Scientist: How does an antibody grip a stretch of β-sheet where exposed hydrophobic side chains lie among acidic ones? That is the problem at this site on a VOC family protein from Bacteroidota.

The target: MSTRLLPTLSVRRGKEAVDFYKKAFNAFEIMMVADPEGNIVAELAIDEVHFIVADEAPDYGNYSPESLSGTTIRMGLEVDDPDGVAAQAVASGAQEVYPVADQSYGYRLGCIEDPFGHRWEIFKKLQ

The starting Fv: VH: EVQLQQFGAELVKPGASVKISCKASGYDFTESNMDWVKQSHGKSLEWIGDIIIELDEIVYNQKFKGKATLTVDKSSSTAYMELRSLTSEDTAIYYCARSKDLNLQHWGQGTSVTVSS VL: DIVMTQSPSSLSVSAGEKVTMSCKSSQSGGDNQWLKLFLAWYQQKPGQPPKLLISGVSIRESGVPDRFTGSGSGTDFTLTISSVQAEDLAVYYCQNNFFRSGTFGAGTKLELK

Here is the predicted structure of the unmutated complex.
């Protein structure tokens, strides 16, 4: 077994967040389960990359960007067409933070913030 | 109507292999997982593994790694499980099951595999 | 690895009686907030494949009678049948499928007198 990273993105409005990632990134919903109060945990895949989306759980120390007024990580998403992916994300409800452009450090890269406060750097290598 | 069609019974000799099929209909084959479950006579259910068909991603129960191989044919909406190096301990009913959100919502009728020595 | 322990292994009751059966998870490190969301109950009548009854501890699958109630928290889960009917003769399995682990309990056999 090789080591893999499986991030959990804590959000408010978990079901809406799953719908957004499916529209914005063409994510495949591997599963979504909910408690009786409607809090969800879901596993999604963008191509071969897996991540989890879950409603925040402050009692376990898991806060959303909306609760913190910020985030501690940025999600780097390396794709073939960063212009198209970023445009689709914005069309689906994300806010452009930085437009996709050729950067001096050798990437074509832009940044969006999704409606739940998570930031995604969408990029490709220029070579 | 969701249906998972499994065929009858297989009588096989020790050391041989067998390949069991599960033909799905009534839903979008690639939008669900397919799970396989073993049930020996008078015993509990054992989860063998699943495949996320859209992604071609397989997880096996560690007990069945090397014993079972899961594959699918998307064009015919058919899932397969191959069991190799059969012994009497492999005598069981083998079910396929469609899962959504990791719950086994629809089950085939099972294929009975008998390994006789 | 999660082990699911069911008790009792069998029950014999009269129609109309209340039945309670237990499923316990070996997950002792206990503060996985999501563990219970992956707890399901299956019914297997004689000669039939299993049938999903309950998911997420307490959510009845469509068509499952109201007499079936799932409950529990932490590592301790319960299936209750409030008034047993003749057609409830079956083996009942719990399953934890936390992140595709797929673990079933050994089952509780319900027999009617």
């Amino acid at each position: 077994m090789s080591t893999r990273l499986l991030p959990t993105l804590s959000v408010r409005r978990g079901k809406e967040a799953v719908d957004f990632y499916k529209k914005a990134f063409n994510a495949f919903e591997i599963m979504m389960v909910a408690d009786p109060e409607g809090n969800i945990v879901a596993e999604l895949a963008i191509d071969e990359v897996h991540f989890i989306v879950a409603d925040e759980a402050p009692d376990y120390g898991n806060y959303s960007p909306e609760s913190l007024s910020g985030t501690t990580i940025r999600m780097g998403l390396e794709v073939d067409d960063p212009d198209g992916v970023a445009a689709q994300a914005v069309a689906s409800g994300a806010q452009e933070v930085y437009p996709v452009a050729d950067q001096s450090y050798g990437y074509r890269l832009g940044c969006i913030e999704d409606p739940f406060g998570h930031r995604w750097e969408i990029f490709k290598k220029l070579q | 109507e969701v249906q998972l069609q499994q065929f009858g019974a297989e009588l096989v000799k020790p050391g041989a292999s067998v390949k069991i099929s599960c033909k799905a209909s009534g839903y979008d084959f690639t939008e669900s997982n397919m799970d396989w479950v073993k049930q020996s006579h008078g015993k509990s259910l054992e989860w063998i593994g699943d495949i996320i068909i859209e992604l071609d991603e397989i997880v096996y129960n560690q007990k069945f790694k090397g014993k079972a191989t899961l594959t699918v044919d998307k064009s015919s909406s058919t899932a397969y499980m191959e069991l190799r190096s059969l012994t009497s301990e492999d005598t069981a009913i083998y079910y396929c099951a469609r899962s959504k959100d990791l719950n086994l919502q629809h089950w085939g009728q099972g294929t009975s595999v008998t390994v006789s020595s | 690895d999660i082990v699911m322990t069911q008790s009792p292994s069998s029950l014999s009751v009269s129609a109309g009686e209340k039945v309670t059966m237990s499923c316990k998870s070996s997950q002792s490190g206990g503060d996985n907030q999501w563990l219970k969301l992956f707890l399901a109950w299956y019914q297997q009548k004689p000669g039939q494949p299993p049938k999903l009854l309950i998911s997420g501890v307490s959510i009845r699958e469509s068509g499952v009678p109201d007499r079936f109630t799932g409950s529990g928290s932490g590592t301790d889960f319960t299936l209750t049948i409030s008034s047993v009917q003749a057609e409830d003769l079956a083996v009942y399995y719990c399953q934890n499928n936390f992140f595709r682990s797929g673990t079933f309990g050994a089952g509780t056999k319900l027999e009617l007198k």

Colleague: It has to cover greasy surface without stranding charges away from water. All the structures and binding changes here come from computation, with no measurement to confirm them. H: and L: mark the antibody's heavy and light chains, each numbered sequentially; target residues have no prefix.

Scientist: H:D101 in CDR-H3 lies against M32 and hydrogen-bonds to its backbone, near the like-charged E29. L:I59 grazes A34. Characterise the effect of D to G at position H:101 with I to V at position L:59.

Colleague: Unfavourable: predicted binding suffers. Glycine only skims M31, M32 and V33, while valine meets P36. L:L37 gains A34 and L:F38 loses V41. Losing the hydrogen bond may outweigh any relief from repulsion, but neither mutation is isolated.

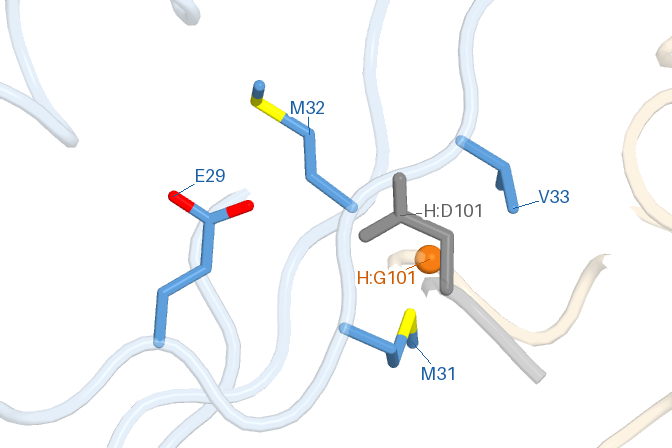
D to G at position H:101 beside E29, M31, M32 and V33, with the old side chain gray, the new residue orange and the target blue. Each close-up shows one of several predicted models, with close polar atoms joined by dashes; some don't hold up in repeat predictions, and the text doesn't count them.

Scientist: H:E54 in CDR-H2 rests on F28. Consider E to K at position H:54. Does it raise, lower or preserve binding?

Colleague: It roughly preserves predicted binding, so the starting design remains the current lead. Lysine also rests on F28, suggesting that either side chain's carbon stem will serve.

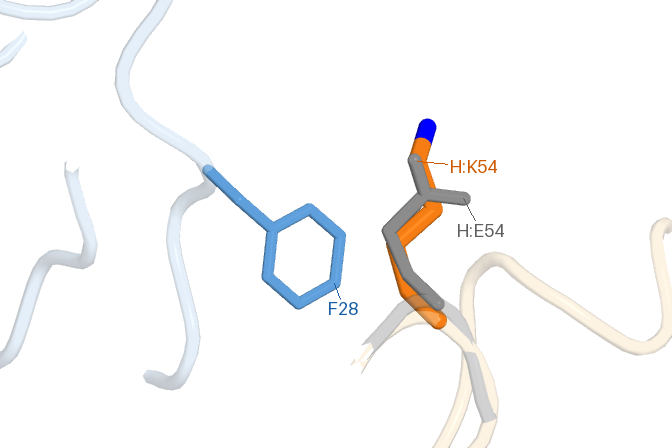
E to K at position H:54, beside F28.

Scientist: H:S99 has no steady target contact, and L:I59 grazes A34. Will the target be bound less tightly after S to G at position H:99 with I to K at position L:59?

Colleague: No, more tightly in the prediction, making this variant the current lead. Neither new residue holds a steady contact, though L:L37 gains A34. The contacts don't clearly explain the gain or assign it to either mutation.

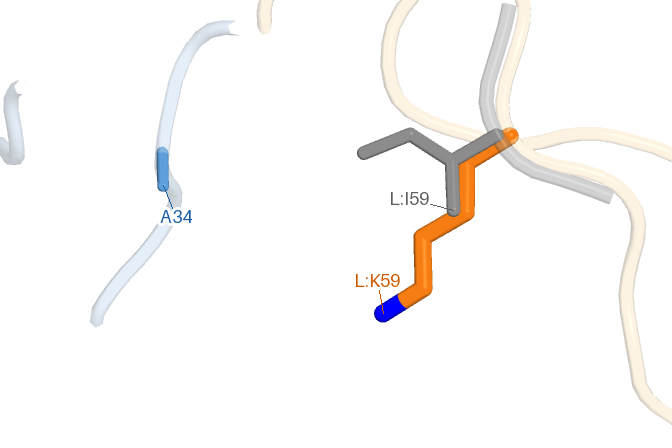
I to K at position L:59, shown with A34.

Scientist: L:F99 in CDR-L3 sits against the target's I52. How would you characterise F to V at position L:99?

Colleague: Unfavourable: modelled binding weakens. Valine makes no lasting contact, and L:F38 loses M31. It is probably too short to replace the ring.

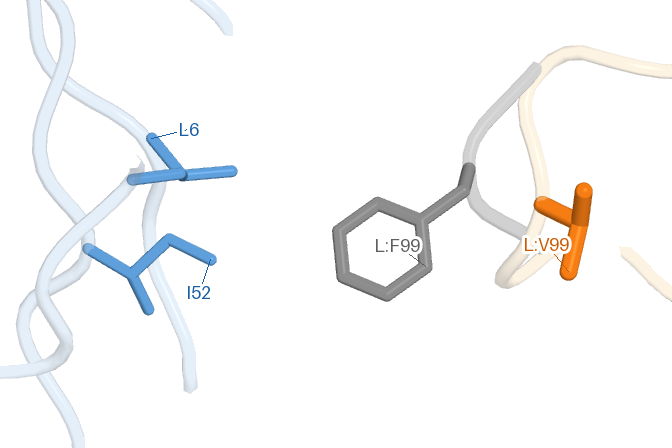
F to V at position L:99, shown with the target's L6 and I52.

Scientist: H:E57 in CDR-H2 hydrogen-bonds to the target's H50. Does E to L at position H:57 raise, lower or preserve binding?

Colleague: It lowers predicted binding sharply. Leucine merely brushes H50, and its side chain cannot hydrogen-bond, which likely accounts for the loss.

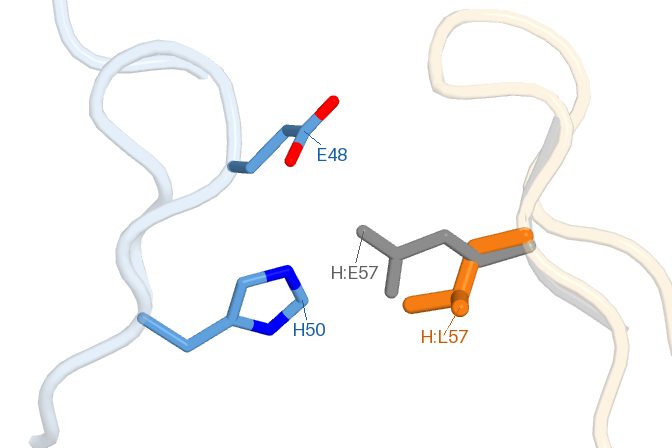
E to L at position H:57, shown with E48 and H50.

Scientist: L:L37 in CDR-L1 covers V33, A34 and D35. Will the target be held less tightly after L to R at position L:37?

Colleague: Yes, less tightly, as computed. Yet arginine keeps those contacts and adds a salt bridge to D35. Perhaps stripping water from its charge and restraining its long chain costs more than the bridge returns.

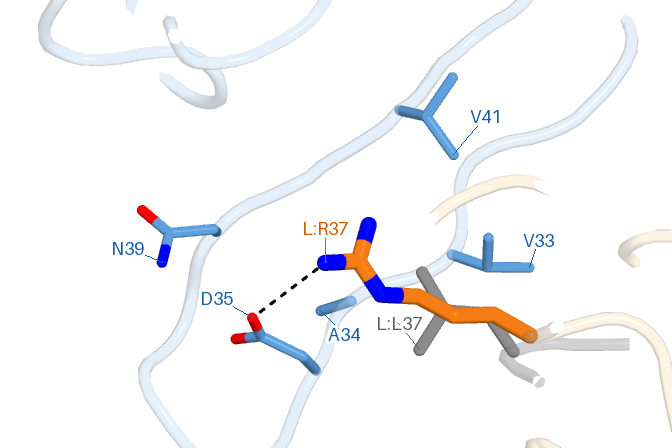
L to R at position L:37, shown with V33, A34, D35, N39 and V41.

Scientist: H:L55 in CDR-H2 nestles against F28, I30 and A45, and L:L37 still covers V33 through D35. Characterise L to I at position H:55 together with L to R at position L:37.

Colleague: Strongly unfavourable for predicted binding. Isoleucine retains only I30. Arginine keeps the old contacts, pairs with D35, reaches N39 and V41, and hydrogen-bonds to the N39 backbone. Since arginine alone does less harm, isoleucine probably adds to the damage, its branch nearer the backbone fitting this patch poorly.

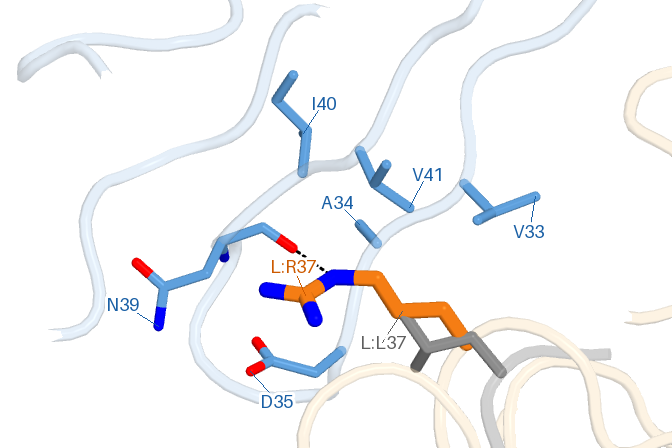
L to R at position L:37, shown with V33, A34, D35, N39, I40 and V41.

Scientist: Consider L to W at position H:55, replacing that same leucine on F28, I30 and A45. Does binding rise, fall or hold?

Colleague: It is predicted to fall steeply. No reliable bound arrangement emerges, so the new contacts are unknown. Tryptophan may simply be too bulky.

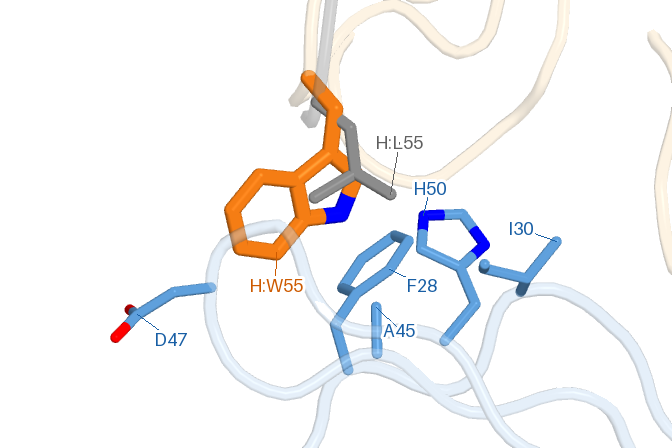
L to W at position H:55, shown with F28, I30, A45, D47 and H50.

Scientist: Nearby, H:I52 leans on I30. Will the target be bound less tightly after I to W at position H:52?

Colleague: Yes, far less tightly in the model. Tryptophan keeps I30 and reaches E43. The large ring may crowd the loop or screen that acid from water.

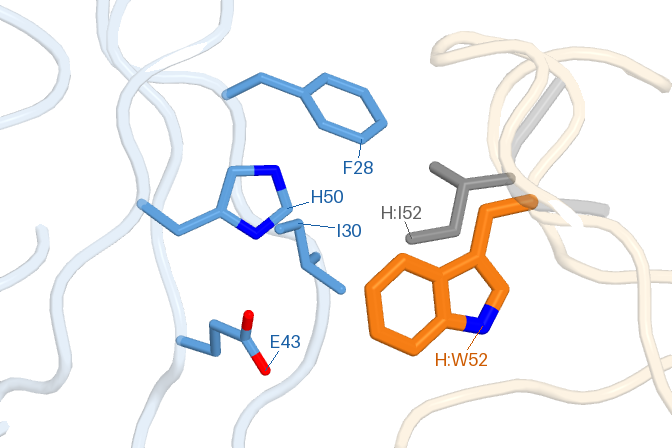
I to W at position H:52, shown with F28, I30, E43 and H50.

Scientist: H:L102 in CDR-H3 lies against M31. Characterise L to A at position H:102.

Colleague: Favourable: predicted binding improves, and this becomes the current lead. Alanine just skims M31 and V33, while L:F99 gains M31 and L:L37 loses A34. The smaller residue may let the light-chain ring settle against the methionine.

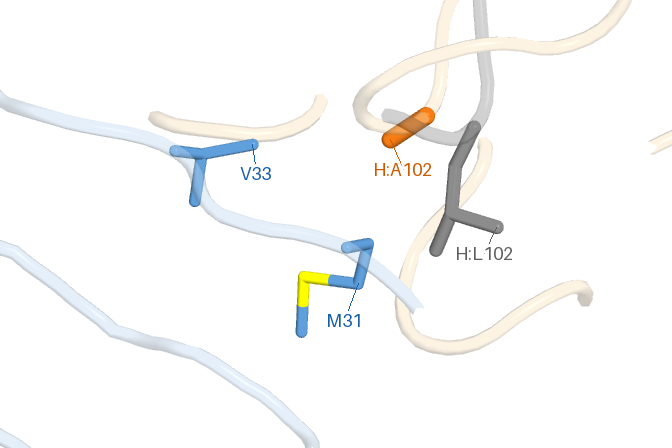
L to A at position H:102, beside M31 and V33.

Scientist: H:T30 in CDR-H1 grazes F28, and H:L55 now rests on F28 and I30. Consider T to A at position H:30 with L to I at position H:55. Is binding raised, lowered or preserved?

Colleague: Greatly lowered, by the prediction. Alanine still grazes F28, but isoleucine only brushes F28, I30, A45 and H50, although L:W34 gains the target's I52. Looser packing at H:55 is the likelier cause, though the pairing leaves that unproven.

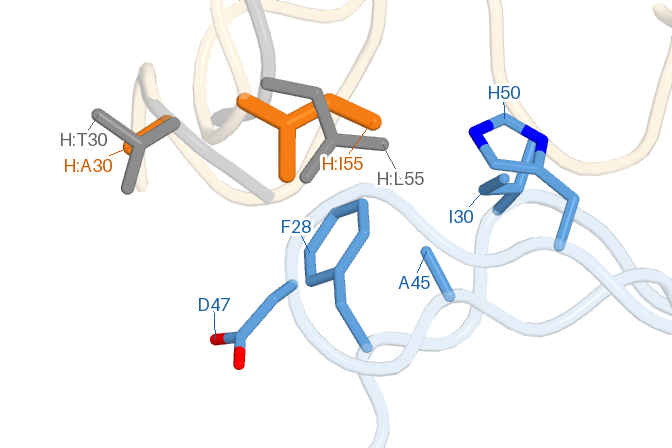
L to I at position H:55 and T to A at position H:30, shown with F28, I30, A45, D47 and H50.

Scientist: With H:L55 on F28 and I30, and L:F99 on the target's M31 and I52, will binding be looser after L to N at position H:55 and F to L at position L:99?

Colleague: Yes, it is expected to be much looser. Asparagine instead hydrogen-bonds to the D47 backbone, leucine meets the target's L6, and H:D101 loses its packing against M32. Both mutations give up hydrophobic contacts, so both may contribute.

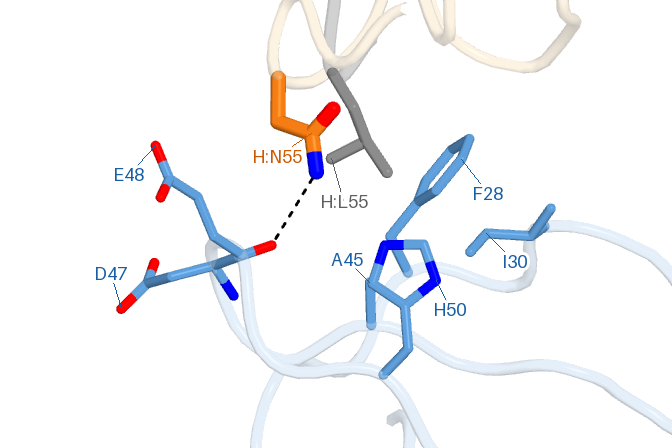
L to N at position H:55, shown with F28, I30, A45, D47, E48 and H50.

Scientist: H:E54 still rests on F28 in the current lead. Characterise E to K at position H:54 in this background.

Colleague: Neutral: computed binding is essentially unaltered, and glutamate stays. Lysine keeps F28, and L:Q33 gains a hydrogen bond to N62. Again, the sign of the charge seems unimportant here.

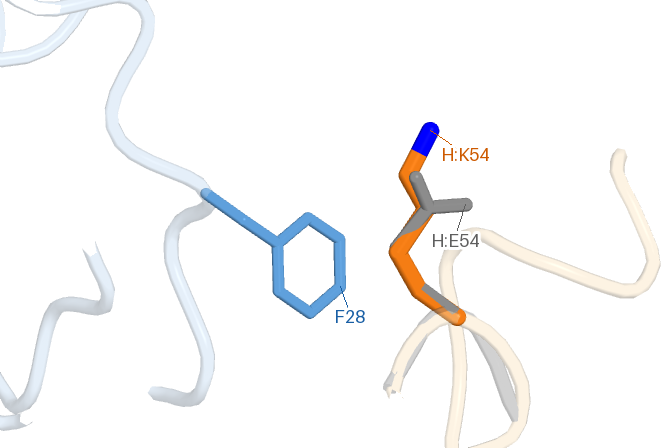
E to K at position H:54, shown with F28.

Scientist: Consider T to S at position H:30, where threonine lightly touches F28. Does it raise, lower or preserve binding?

Colleague: It about preserves modelled binding, so the current lead stands. Serine touches F28 just as lightly, suggesting that threonine's methyl group adds little.

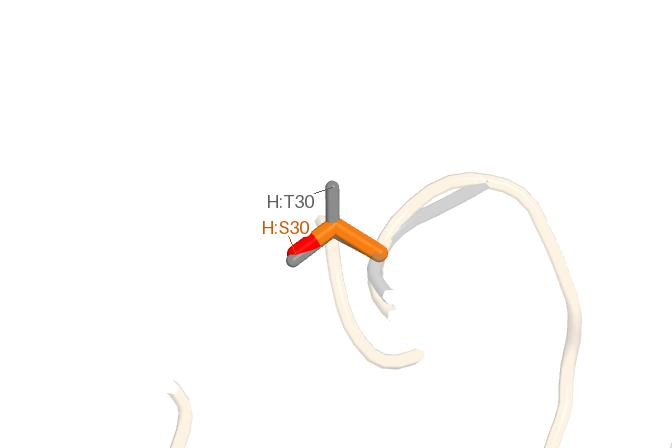
T to S at position H:30, with no target residue near enough to draw.

Scientist: H:N33 in CDR-H1 has no stable target contact. Will the target be bound less tightly after N to L at position H:33?

Colleague: No, more tightly, as predicted, and the mutation is kept. Leucine only brushes I30. It may extend the hydrophobic surface facing that residue, though so faint a contact is an incomplete explanation.

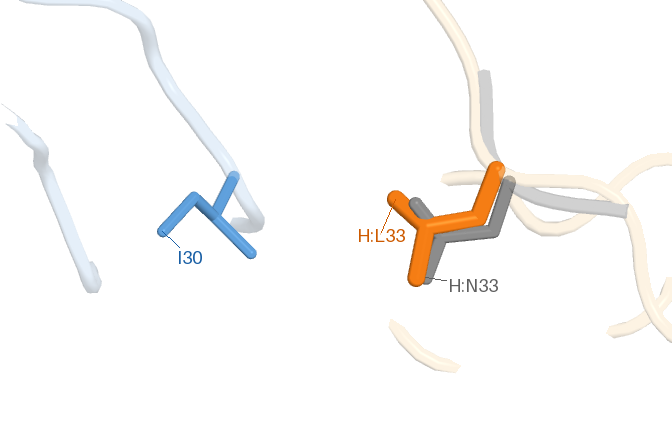
N to L at position H:33, beside I30.

Scientist: Which variant comes out best overall?

Colleague: The one combining S to G at position H:99, I to K at position L:59, L to A at position H:102 and N to L at position H:33. Its predicted binding is far better than the starting design's, and its interface is modelled with confidence.

Its sequence: VH: EVQLQQFGAELVKPGASVKISCKASGYDFTESLMDWVKQSHGKSLEWIGDIIIELDEIVYNQKFKGKATLTVDKSSSTAYMELRSLTSEDTAIYYCARGKDANLQHWGQGTSVTVSS VL: DIVMTQSPSSLSVSAGEKVTMSCKSSQSGGDNQWLKLFLAWYQQKPGQPPKLLISGVSKRESGVPDRFTGSGSGTDFTLTISSVQAEDLAVYYCQNNFFRSGTFGAGTKLELK

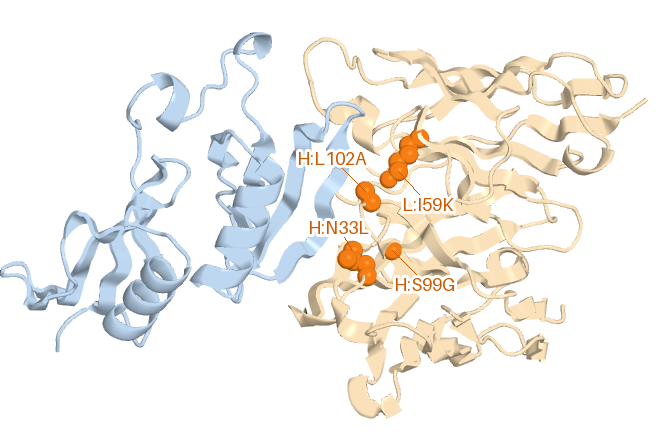
The final complex, with the target pale blue, the binder pale orange and side chains that differ from the start as orange spheres.

Scientist: So what does this target want from a binder?

Colleague: The predictions favour medium-sized aliphatic side chains over F28 and I30: isoleucine at H:52 and specifically leucine at H:55, with another leucine nearby at H:33. They favour a hydrogen-bond partner for H50 at H:57, and phenylalanine at L:99 against M31 and I52, alongside a small residue at H:102. H:D101 appears worth keeping despite E29.

CDR-L1 completes the interface, with L:L37 on V33 and D35. L:Q33 meets Y60 and N62, L:W34 covers T8, V41 and A54, and L:F38 covers M31 and V33, though no variant tests those three. H:54 tolerates either charge, and H:30 accepts serine.

The predictions argue against tryptophan at H:52 or H:55, leucine at H:57, shrinking L:99, and arginine at L:37 despite its salt bridge. Here they favour a close fit over simply adding contacts.